# Fitting a minibinder to a spore coat protein U domain

The binder covers a patch of strands and loops on a spore coat protein U domain-containing protein from Candidatus Pelagibacter sp. The patch is largely aromatic and aliphatic, with charged side chains among its greasy ones. The binder is a helical minibinder of 78 residues. All structures and binding effects here are model predictions, not experimental findings.

Target sequence: MADTVTGPTILQQNDKRVTIKIVNQSDGTGGTTVFADVSALAANAQGQSCTTVSLQRIWWSCSNGDGQDSFARLDYEDSDGDIPIVTLIDSGYWDFREFGGIPANTSSNSNQNDVNFVVPGAADDGNTYTVVAEFIKNY

Starting binder: DDDDDDESDDARFRRFMRKLRRNHLARRIMRRLVRLAAKSSAGEAKAILQSMQRQLPAALGMSDSASVFWRIVRELAQ

Predicted structure:
């Protein structure tokens, strides 16, 4: 059995920003879902493709089902090992814009720089996660 | 010249702890993550701490001093 995932859904996108929502209900399996597929984002007015994204703001709600703490994670994709950028527990909001957001992955080995949403493999049945994240698109 | 770069780690730690204390949301989140890491498996704890190394500089404008980061984590674990 696998987690029930709704989305990811693009709520808003322009040349500069993209805002994405995911809802995940755990069945205890956990898993990784592509949260932001960077290659699929719209090109800018100059026809340039987005190459990376930088997290600016995030809203989350994680609720317990039958067990232990509900938490999830966002990672920047990297072929040498994904880079955890935020761990999401409880419910909250965080605005990283004052200092430019969480810097994008600029590794020479990261041609695709997607953002992955990760629910731990031992997540309890019934845990729920709602995440909305805003990114700056880099060209 | 870069005289600002001569700030000691102790002075840097105090500056960032003051910023963190004024940001009640960030302090609460980081404290919760320290506690979560402490009760997590080794692999999950590593991922949590790696995420904190991204979250904290982004929230506070911290330099990348590992000693300052770990000192902050120890303070939050109390």
């Amino acid at each position: 059995m696998a987690d029930t995932v709704t989305g990811p859904t693009i709520l808003q996108q322009n040349d500069k920003r993209v805002t994405i929502k995911i809802v995940n209900q755990s069945d205890g399996t956990g898993g990784t879902t592509v949260f932001a597929d960077v290659s699929a984002l719209a090109a800018n007015a100059q026809g340039q493709s987005c190459t990376t994204v930088s997290l600016q703001r995030i809203w989350w709600s994680c609720s317990n089902g039958d067990g232990q703490d509900s938490f999830a994670r966002l990672d920047y994709e990297d072929s040498d090992g994904d880079i955890p950028i935020v761990t999401l527990i409880d419910s909250g909001y965080w605005d990283f814009r004052e200092f430019g957001g969480i810097p994008a992955n600029t590794s020479s080995n990261s041609n695709q720089n997607d953002v992955n949403f990760v629910v731990p493999g031992a997540a309890d049945d019934g845990n729920t996660y709602t995440v909305v994240a805003e990114f700056i698109k880099n060209y | 010249d870069d005289d600002d770069d001569d700030e000691s780690d102790d002075a840097r730690f105090r500056r960032f702890m003051r910023k963190l204390r004024r940001n009640h949301l960030a302090r609460r989140i980081m404290r919760r993550l320290v506690r979560l890491a402490a009760k997590s498996s080794a692999g999950e704890a590593k991922a949590i701490l790696q995420s904190m190394q991204r979250q904290l500089p982004a929230a506070l404008g911290m330099s990348d001093s590992a000693s300052v980061f770990w000192r902050i984590v120890r303070e939050l674990a109390q």

At the start, the binder's second helix runs from target W94 past I89 to F71 and forms salt bridges with D69 and D90. Its third helix lies along the target strand from I83 to T87, reaching R73 at one end and F96 and I102 at the other. Each mutant is made from the running best, initially this design, and compared with it. Replacement positions always refer to the binder.

## 1. Positions 25, 32, 51 and 55

What happens with L to Y at position 25, R to V at 32, S to Q at 51 and Q to V at 55?

Result: Predicted affinity is much lower, and the mutant cannot be placed reliably. Valine cannot reproduce the salt bridges from binder R32 to target D69 and D90. Glutamine may crowd the strand where binder S51 hydrogen-bonds to target T87, while V55 may be too short to span target V86, W94 and F96. These possible costs cannot be separated.

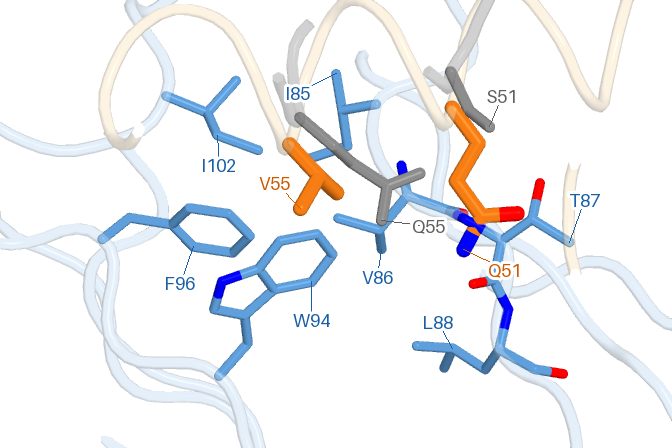
S to Q at 51 and Q to V at 55, laid onto the earlier pose near target V86, T87 and W94, with old side chains gray, new ones orange and target residues blue. Dashes in these pictures mark polar contacts in a single prediction; the text follows the consensus of the predictions, so the two can differ.

## 2. Positions 51 and 61

How does the binder fare with S to I at position 51 and G to V at 61?

Result: The calculation strongly disfavors the pair and finds no dependable binding mode. Binder S51 sits against target P84, I85 and V86, and isoleucine adds bulk there while removing the hydroxyl that bonds to T87. Binder G61 only grazes target F99, but valine could restrict its loop.

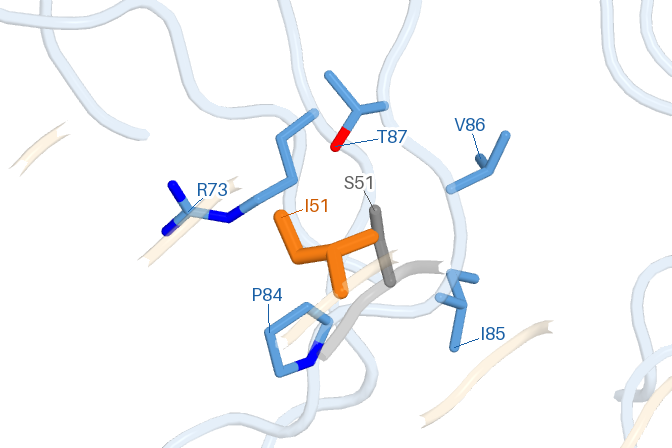
S to I at 51, beside target P84, I85, V86 and T87.

## 3. Positions 29, 33, 36 and 39

What follows from I to D at position 29, L to V at 33, L to V at 36 and K to R at 39?

Result: Predicted affinity is far lower, and the placement is uncertain. Aspartate puts a charge where binder I29 meets target W60 and W94. The valines shorten side chains that reach target T87, F71 and I89. Arginine keeps the charge that pairs with target D69, so lost hydrophobic packing is the likelier explanation.

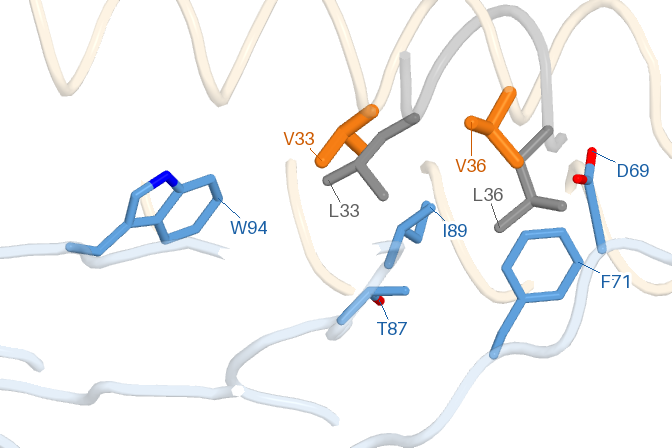
L to V at both 33 and 36, near target F71, T87 and I89.

## 4. Positions 39 and 44

What is the effect of K to E at position 39 and E to D at 44?

Result: Predicted affinity is lower. Binder K39 forms a salt bridge with target D69, whereas E39 has the same charge as that aspartate and makes no lasting contact. Binder D44 still touches target F71 but loses the bridge from E44 to R73, probably because it is shorter. Either lost pairing could contribute.

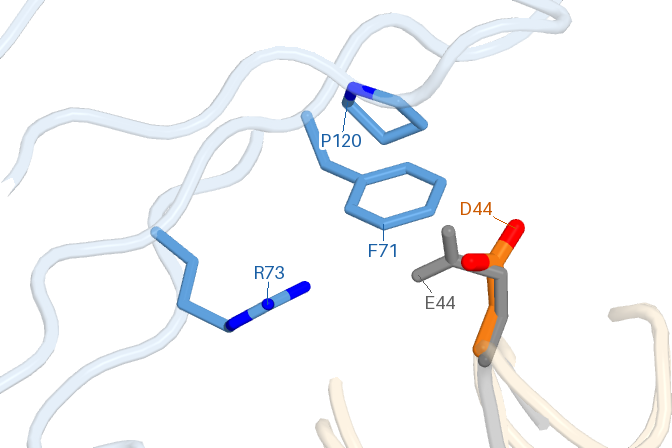
E to D at 44, with target F71, R73 and P120.

## 5. Positions 25 and 44

What comes of L to A at position 25 and E to A at 44?

Result: This mutant is heavily disfavored by the calculation, which leaves its position unresolved. Binder L25 only brushes target Y93, while E44 rests on target F71 and pairs with R73. Losing the glutamate seems the larger change, although alanine at 44 is not tested alone.

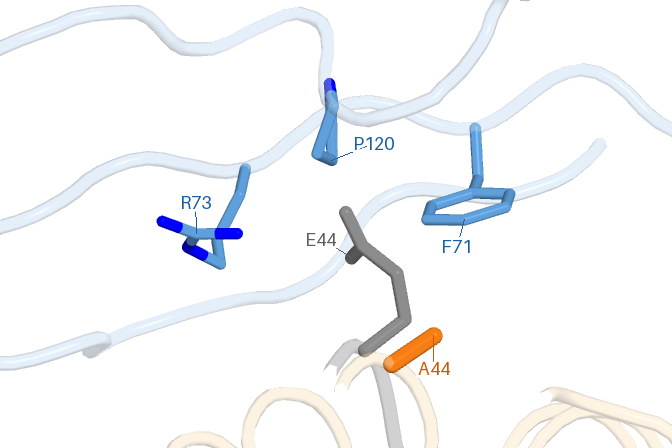
E to A at 44, near target F71 and R73.

## 6. Positions 26, 29, 30 and 33

What do A to L at position 26, I to L at 29, M to L at 30 and L to N at 33 do together?

Result: Predicted affinity is sharply lower, with no trustworthy model of the complex. Binder A26, I29 and M30 all lie against target W94, and leucines change the shape of that cradle while keeping it greasy. Asparagine makes the contact with target T87 polar. Either shape or polarity could be responsible.

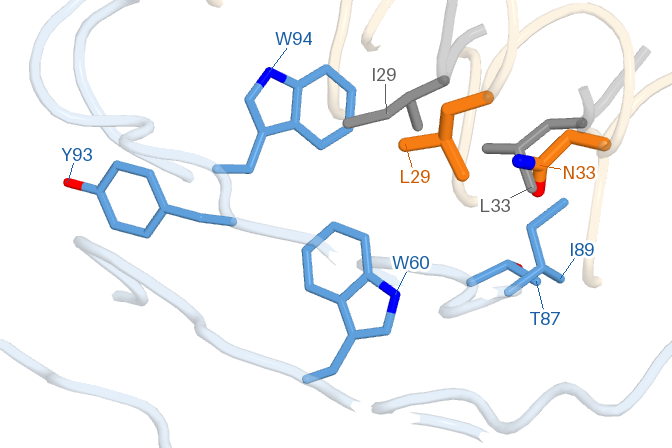
I to L at 29 and L to N at 33, near target W60, T87 and W94.

## 7. Positions 26, 32, 33 and 61

How does the calculation treat A to I at position 26, R to K at 32, L to H at 33 and G to L at 61?

Result: It strongly disfavors them and cannot settle on a bound arrangement. Lysine keeps the charge of binder R32 but lacks the broad guanidinium group that suits bridging target D69 and D90. Histidine brings a polar ring toward target T87, and the other replacements add bulk near target W94 and F99. No single cause stands out.

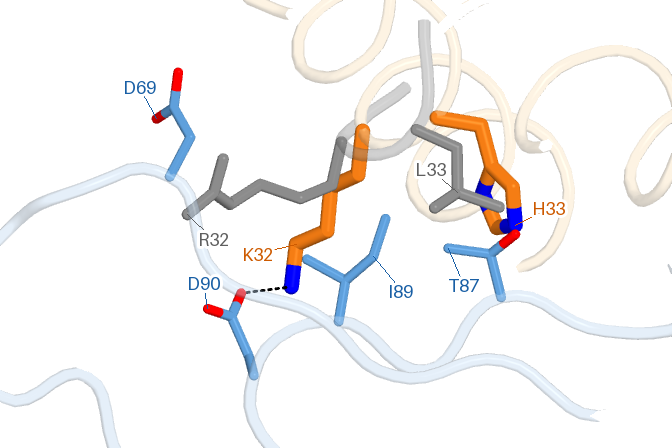
R to K at 32 and L to H at 33, with target D69, T87, I89 and D90.

## 8. Positions 44 and 47

What happens with E to Y at position 44 and A to D at 47?

Result: Predicted affinity is much lower, and the docking is unreliable. Tyrosine removes the charge that pairs with target R73. Aspartate might seem a substitute, since binder A47 touches that same arginine, but so close a contact may leave little room for a carboxylate.

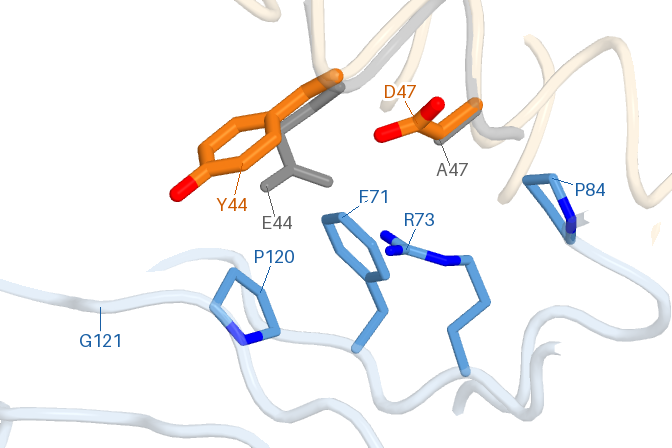
E to Y at 44 and A to D at 47, near target F71, R73 and P84.

## 9. Positions 30 and 44

What is the outcome of M to Q at position 30 and E to R at 44?

Result: The pair is strongly disfavored by the calculation, and no credible placement emerges. Glutamine offers target W94 a more polar partner than methionine does. Arginine at 44 probably turns attraction to target R73 into repulsion.

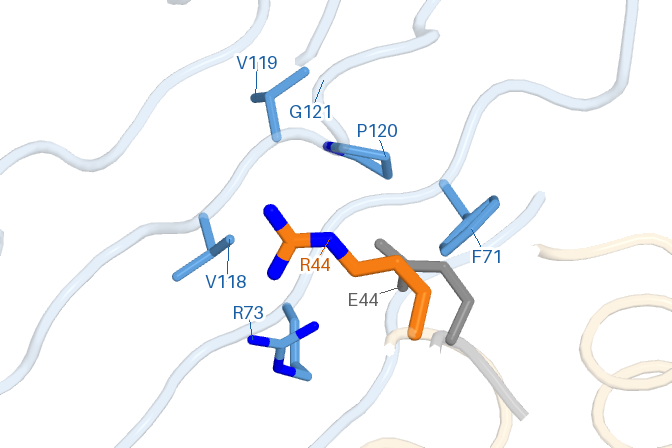
E to R at 44, laid onto the earlier pose near target F71, R73 and P120.

## 10. Positions 58 and 61

How do A to F at position 58 and G to S at 61 affect the design?

Result: Predicted affinity is far lower. Binder F58 keeps the alanine's contacts with target F96 and I102 and adds P103. Binder S61 hydrogen-bonds to target E98 and rests on F99, and binder R28 gains a salt bridge to target D90. Against these gains, binder Q55 loses target W94. The contacts do not readily explain so large a drop.

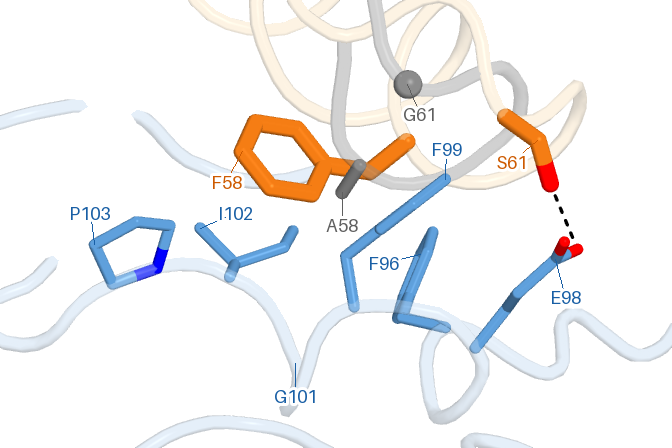
A to F at 58 and G to S at 61, with target F96, E98, F99, I102 and P103.

## 11. Positions 26 and 60

What follows from A to S at position 26 and L to A at 60?

Result: The calculation disfavors this mutant by a wide margin. Binder S26 still touches target W94, position 60 loses only a glancing contact with target F99, and binder L33 gains target I89. These shifts do not account for the loss. Leucine 60 may support the binder's own fold, but that is an inference.

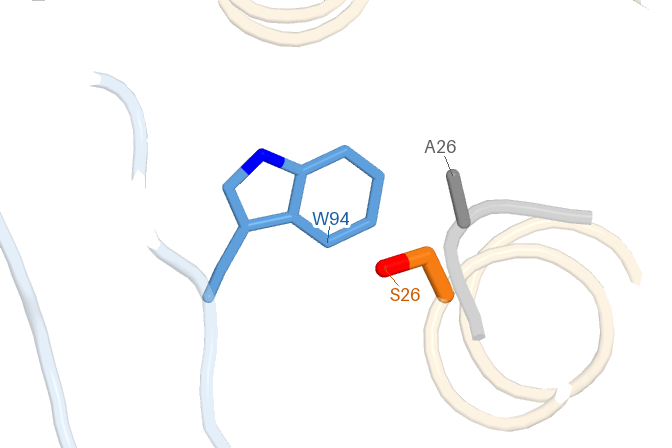
A to S at 26, beside target W94.

## 12. Positions 25, 32, 36 and 58

What comes of L to V at position 25, R to M at 32, L to M at 36 and A to S at 58?

Result: Predicted affinity is much lower, and the bound geometry is in doubt. Methionine at 32 cannot form salt bridges with target D69 and D90. Methionine at 36 changes the fit against target F71 and I89, and serine brings a hydroxyl toward target F96 and I102. The lost charge is a plausible cause, but it is not isolated.

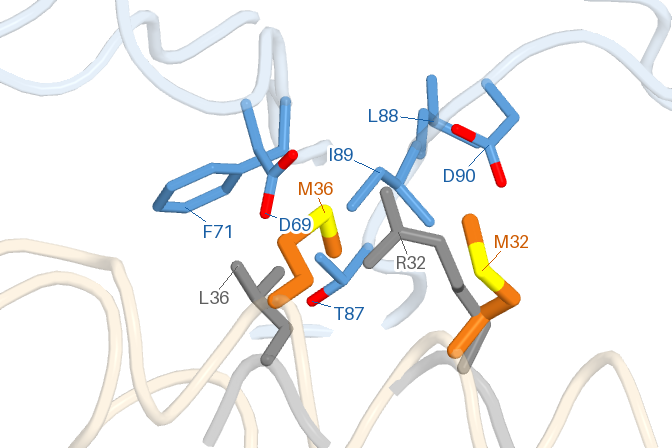
R to M at 32 and L to M at 36, laid onto the earlier pose near target D69, F71, I89 and D90.

## 13. Positions 55 and 57

What is the effect of Q to M at position 55 and P to R at 57?

Result: Predicted affinity is higher, and this mutant becomes the running best. Binder M55 gives up the glutamine's hydrogen bond to the target T87 backbone but still lies against V86, W94 and F96, which probably suit a long nonpolar side chain. Binder S51 now bonds to that backbone, and binder L33 and A47 gain target I89 and P84, respectively.

Binder R57 only skims target F99, although removing a proline may steady the third helix. The credit belongs to the pair, and both replacements carry forward.

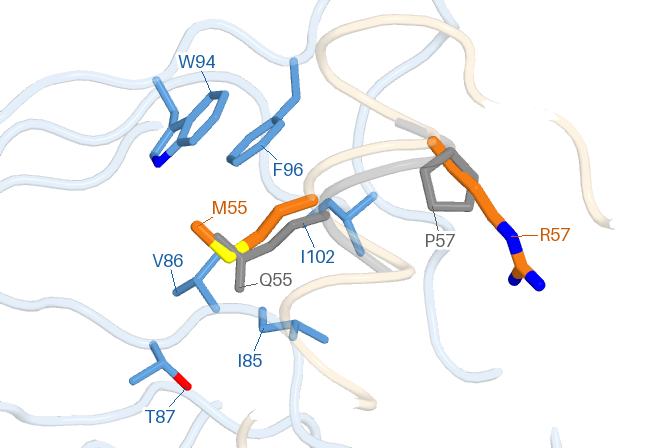
Q to M at 55 and P to R at 57, with target V86, T87, W94 and F96.

## 14. Positions 19 and 28

How does the binder fare with K to F at position 19 and R to Q at 28?

Result: Predicted affinity is about the same, so neither replacement is kept. Binder F19, on the first helix, reaches target W94, where the lysine only grazes F99. Neither residue at 28 holds a steady contact. Binder L25 gains target Y93, while binder R54 and A59 lose target I102 and F96, so the changes may cancel.

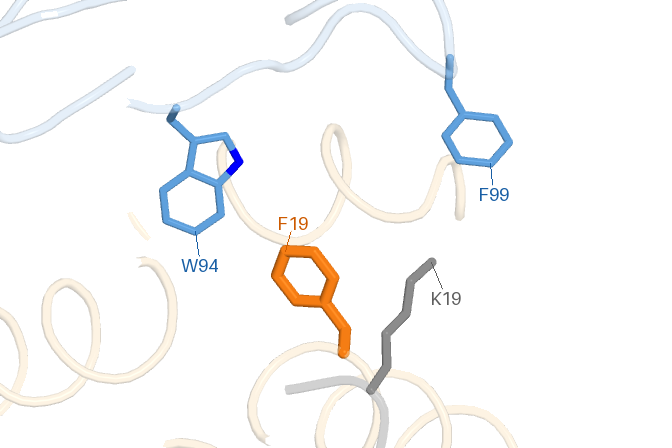
K to F at 19, near target W94 and F99.

## 15. Positions 25, 26, 50 and 63

What happens with L to E at position 25, A to Q at 26, Q to E at 50 and S to P at 63?

Result: The mutant is favored by the calculation and becomes the running best, with all four replacements kept. Binder Q26 maintains the contact with target W94, so this position can hold a larger, polar residue. Binder E50 sits more firmly on target P84 than the glutamine does. Binder E25 gives up a faint contact with target Y93, and loop position 63 stays clear of the target. These modest changes do not reveal which replacement helps.

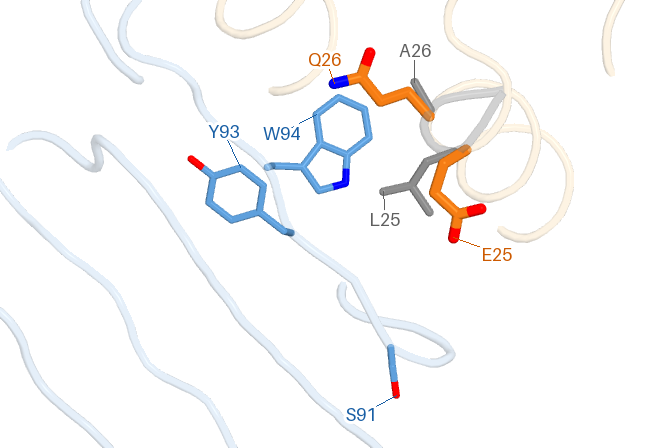
A to Q at 26 and L to E at 25, near target S91, Y93 and W94.

## 16. Positions 28, 48, 50 and 58

What do R to M at position 28, I to L at 48, E to N at 50 and A to L at 58 do together?

Result: Predicted affinity is far lower, and the complex is poorly defined. In the running best, binder R28 pairs with target D90, which methionine cannot do. The replacements at 48 and 50 alter side chains resting on target F71 and P84. Leucine at 58 may crowd target F96 and I102, but the causes remain entangled.

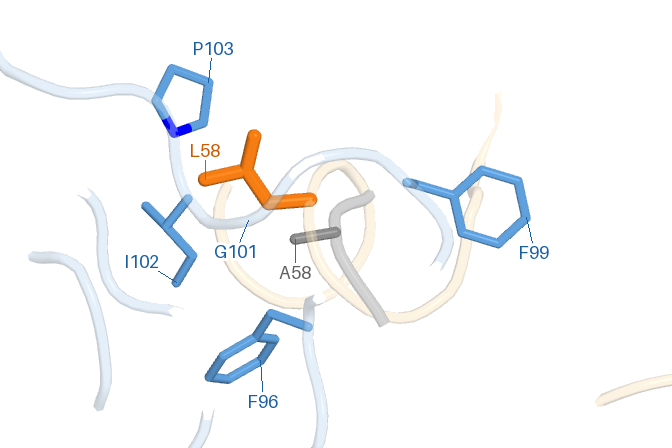
A to L at 58, laid onto the earlier pose near target F96, I102 and P103.

## 17. Positions 39 and 46

What is the outcome of K to R at position 39 and K to A at 46?

Result: Predicted affinity is essentially unchanged, and the running best stays. Binder R39 preserves the salt bridge to target D69, suggesting that either positive side chain serves. Position 46 makes no lasting target contact before or after.

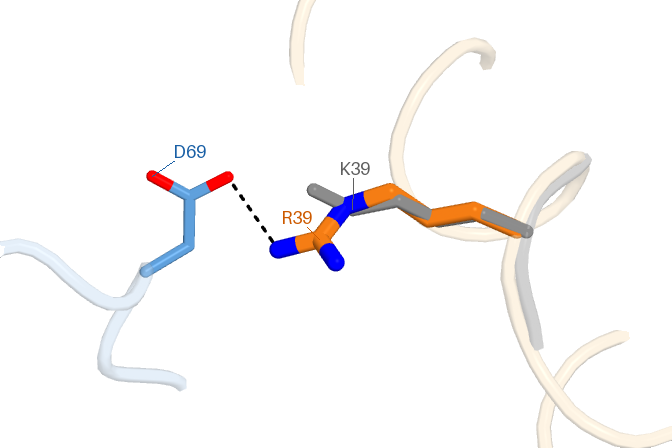
K to R at 39, beside target D69.

## What does this target want from a binder?

The overall best is mutant 15, with a confidently modelled interface and higher predicted affinity than the start. It carries E25, Q26, E50, M55, R57 and P63.

Final binder: DDDDDDESDDARFRRFMRKLRRNHEQRRIMRRLVRLAAKSSAGEAKAILESMQRMLRAALGMPDSASVFWRIVRELAQ

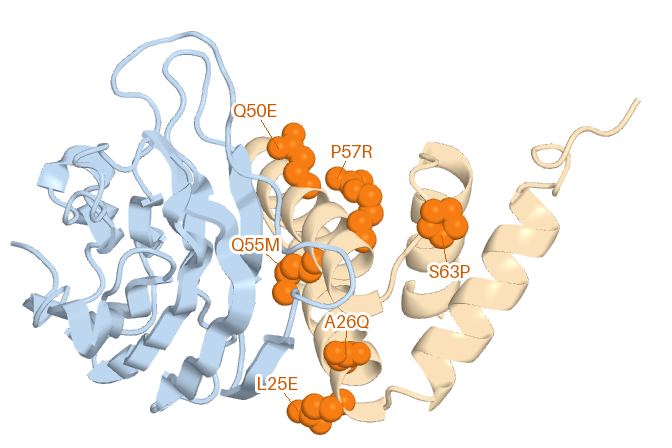
The final complex, with the target pale blue, the binder pale orange and side chains that differ from the start as orange spheres.

Most of these lessons are inferred from combined replacements. The predictions favor a mainly hydrophobic cradle for target W94, built from binder I29, M30, M55 and A59 together with Q26. Binder L33, L36 and I48 extend the nonpolar surface over target T87, I89 and F71.

They also favor small side chains where the third helix runs close to the target: serine at 51 to hydrogen-bond with T87, alanine at 47 against R73 and P84, and alanine at 58 against F96 and I102. Binder E50 and R54 lie along the strand around target P84.

Target D69 and D90 call for positive partners: arginine at 32, lysine or arginine at 39, and, less certainly, arginine at 28. Every mutant that replaces binder E44 is disfavored, although its bridge to target R73 is absent from the final model.

The predictions argue against removing or reversing these charges, putting polar residues at 29, 30 or 33, and enlarging 51, 58 or the loop glycine at 61. Extra contacts alone do not ensure higher predicted affinity.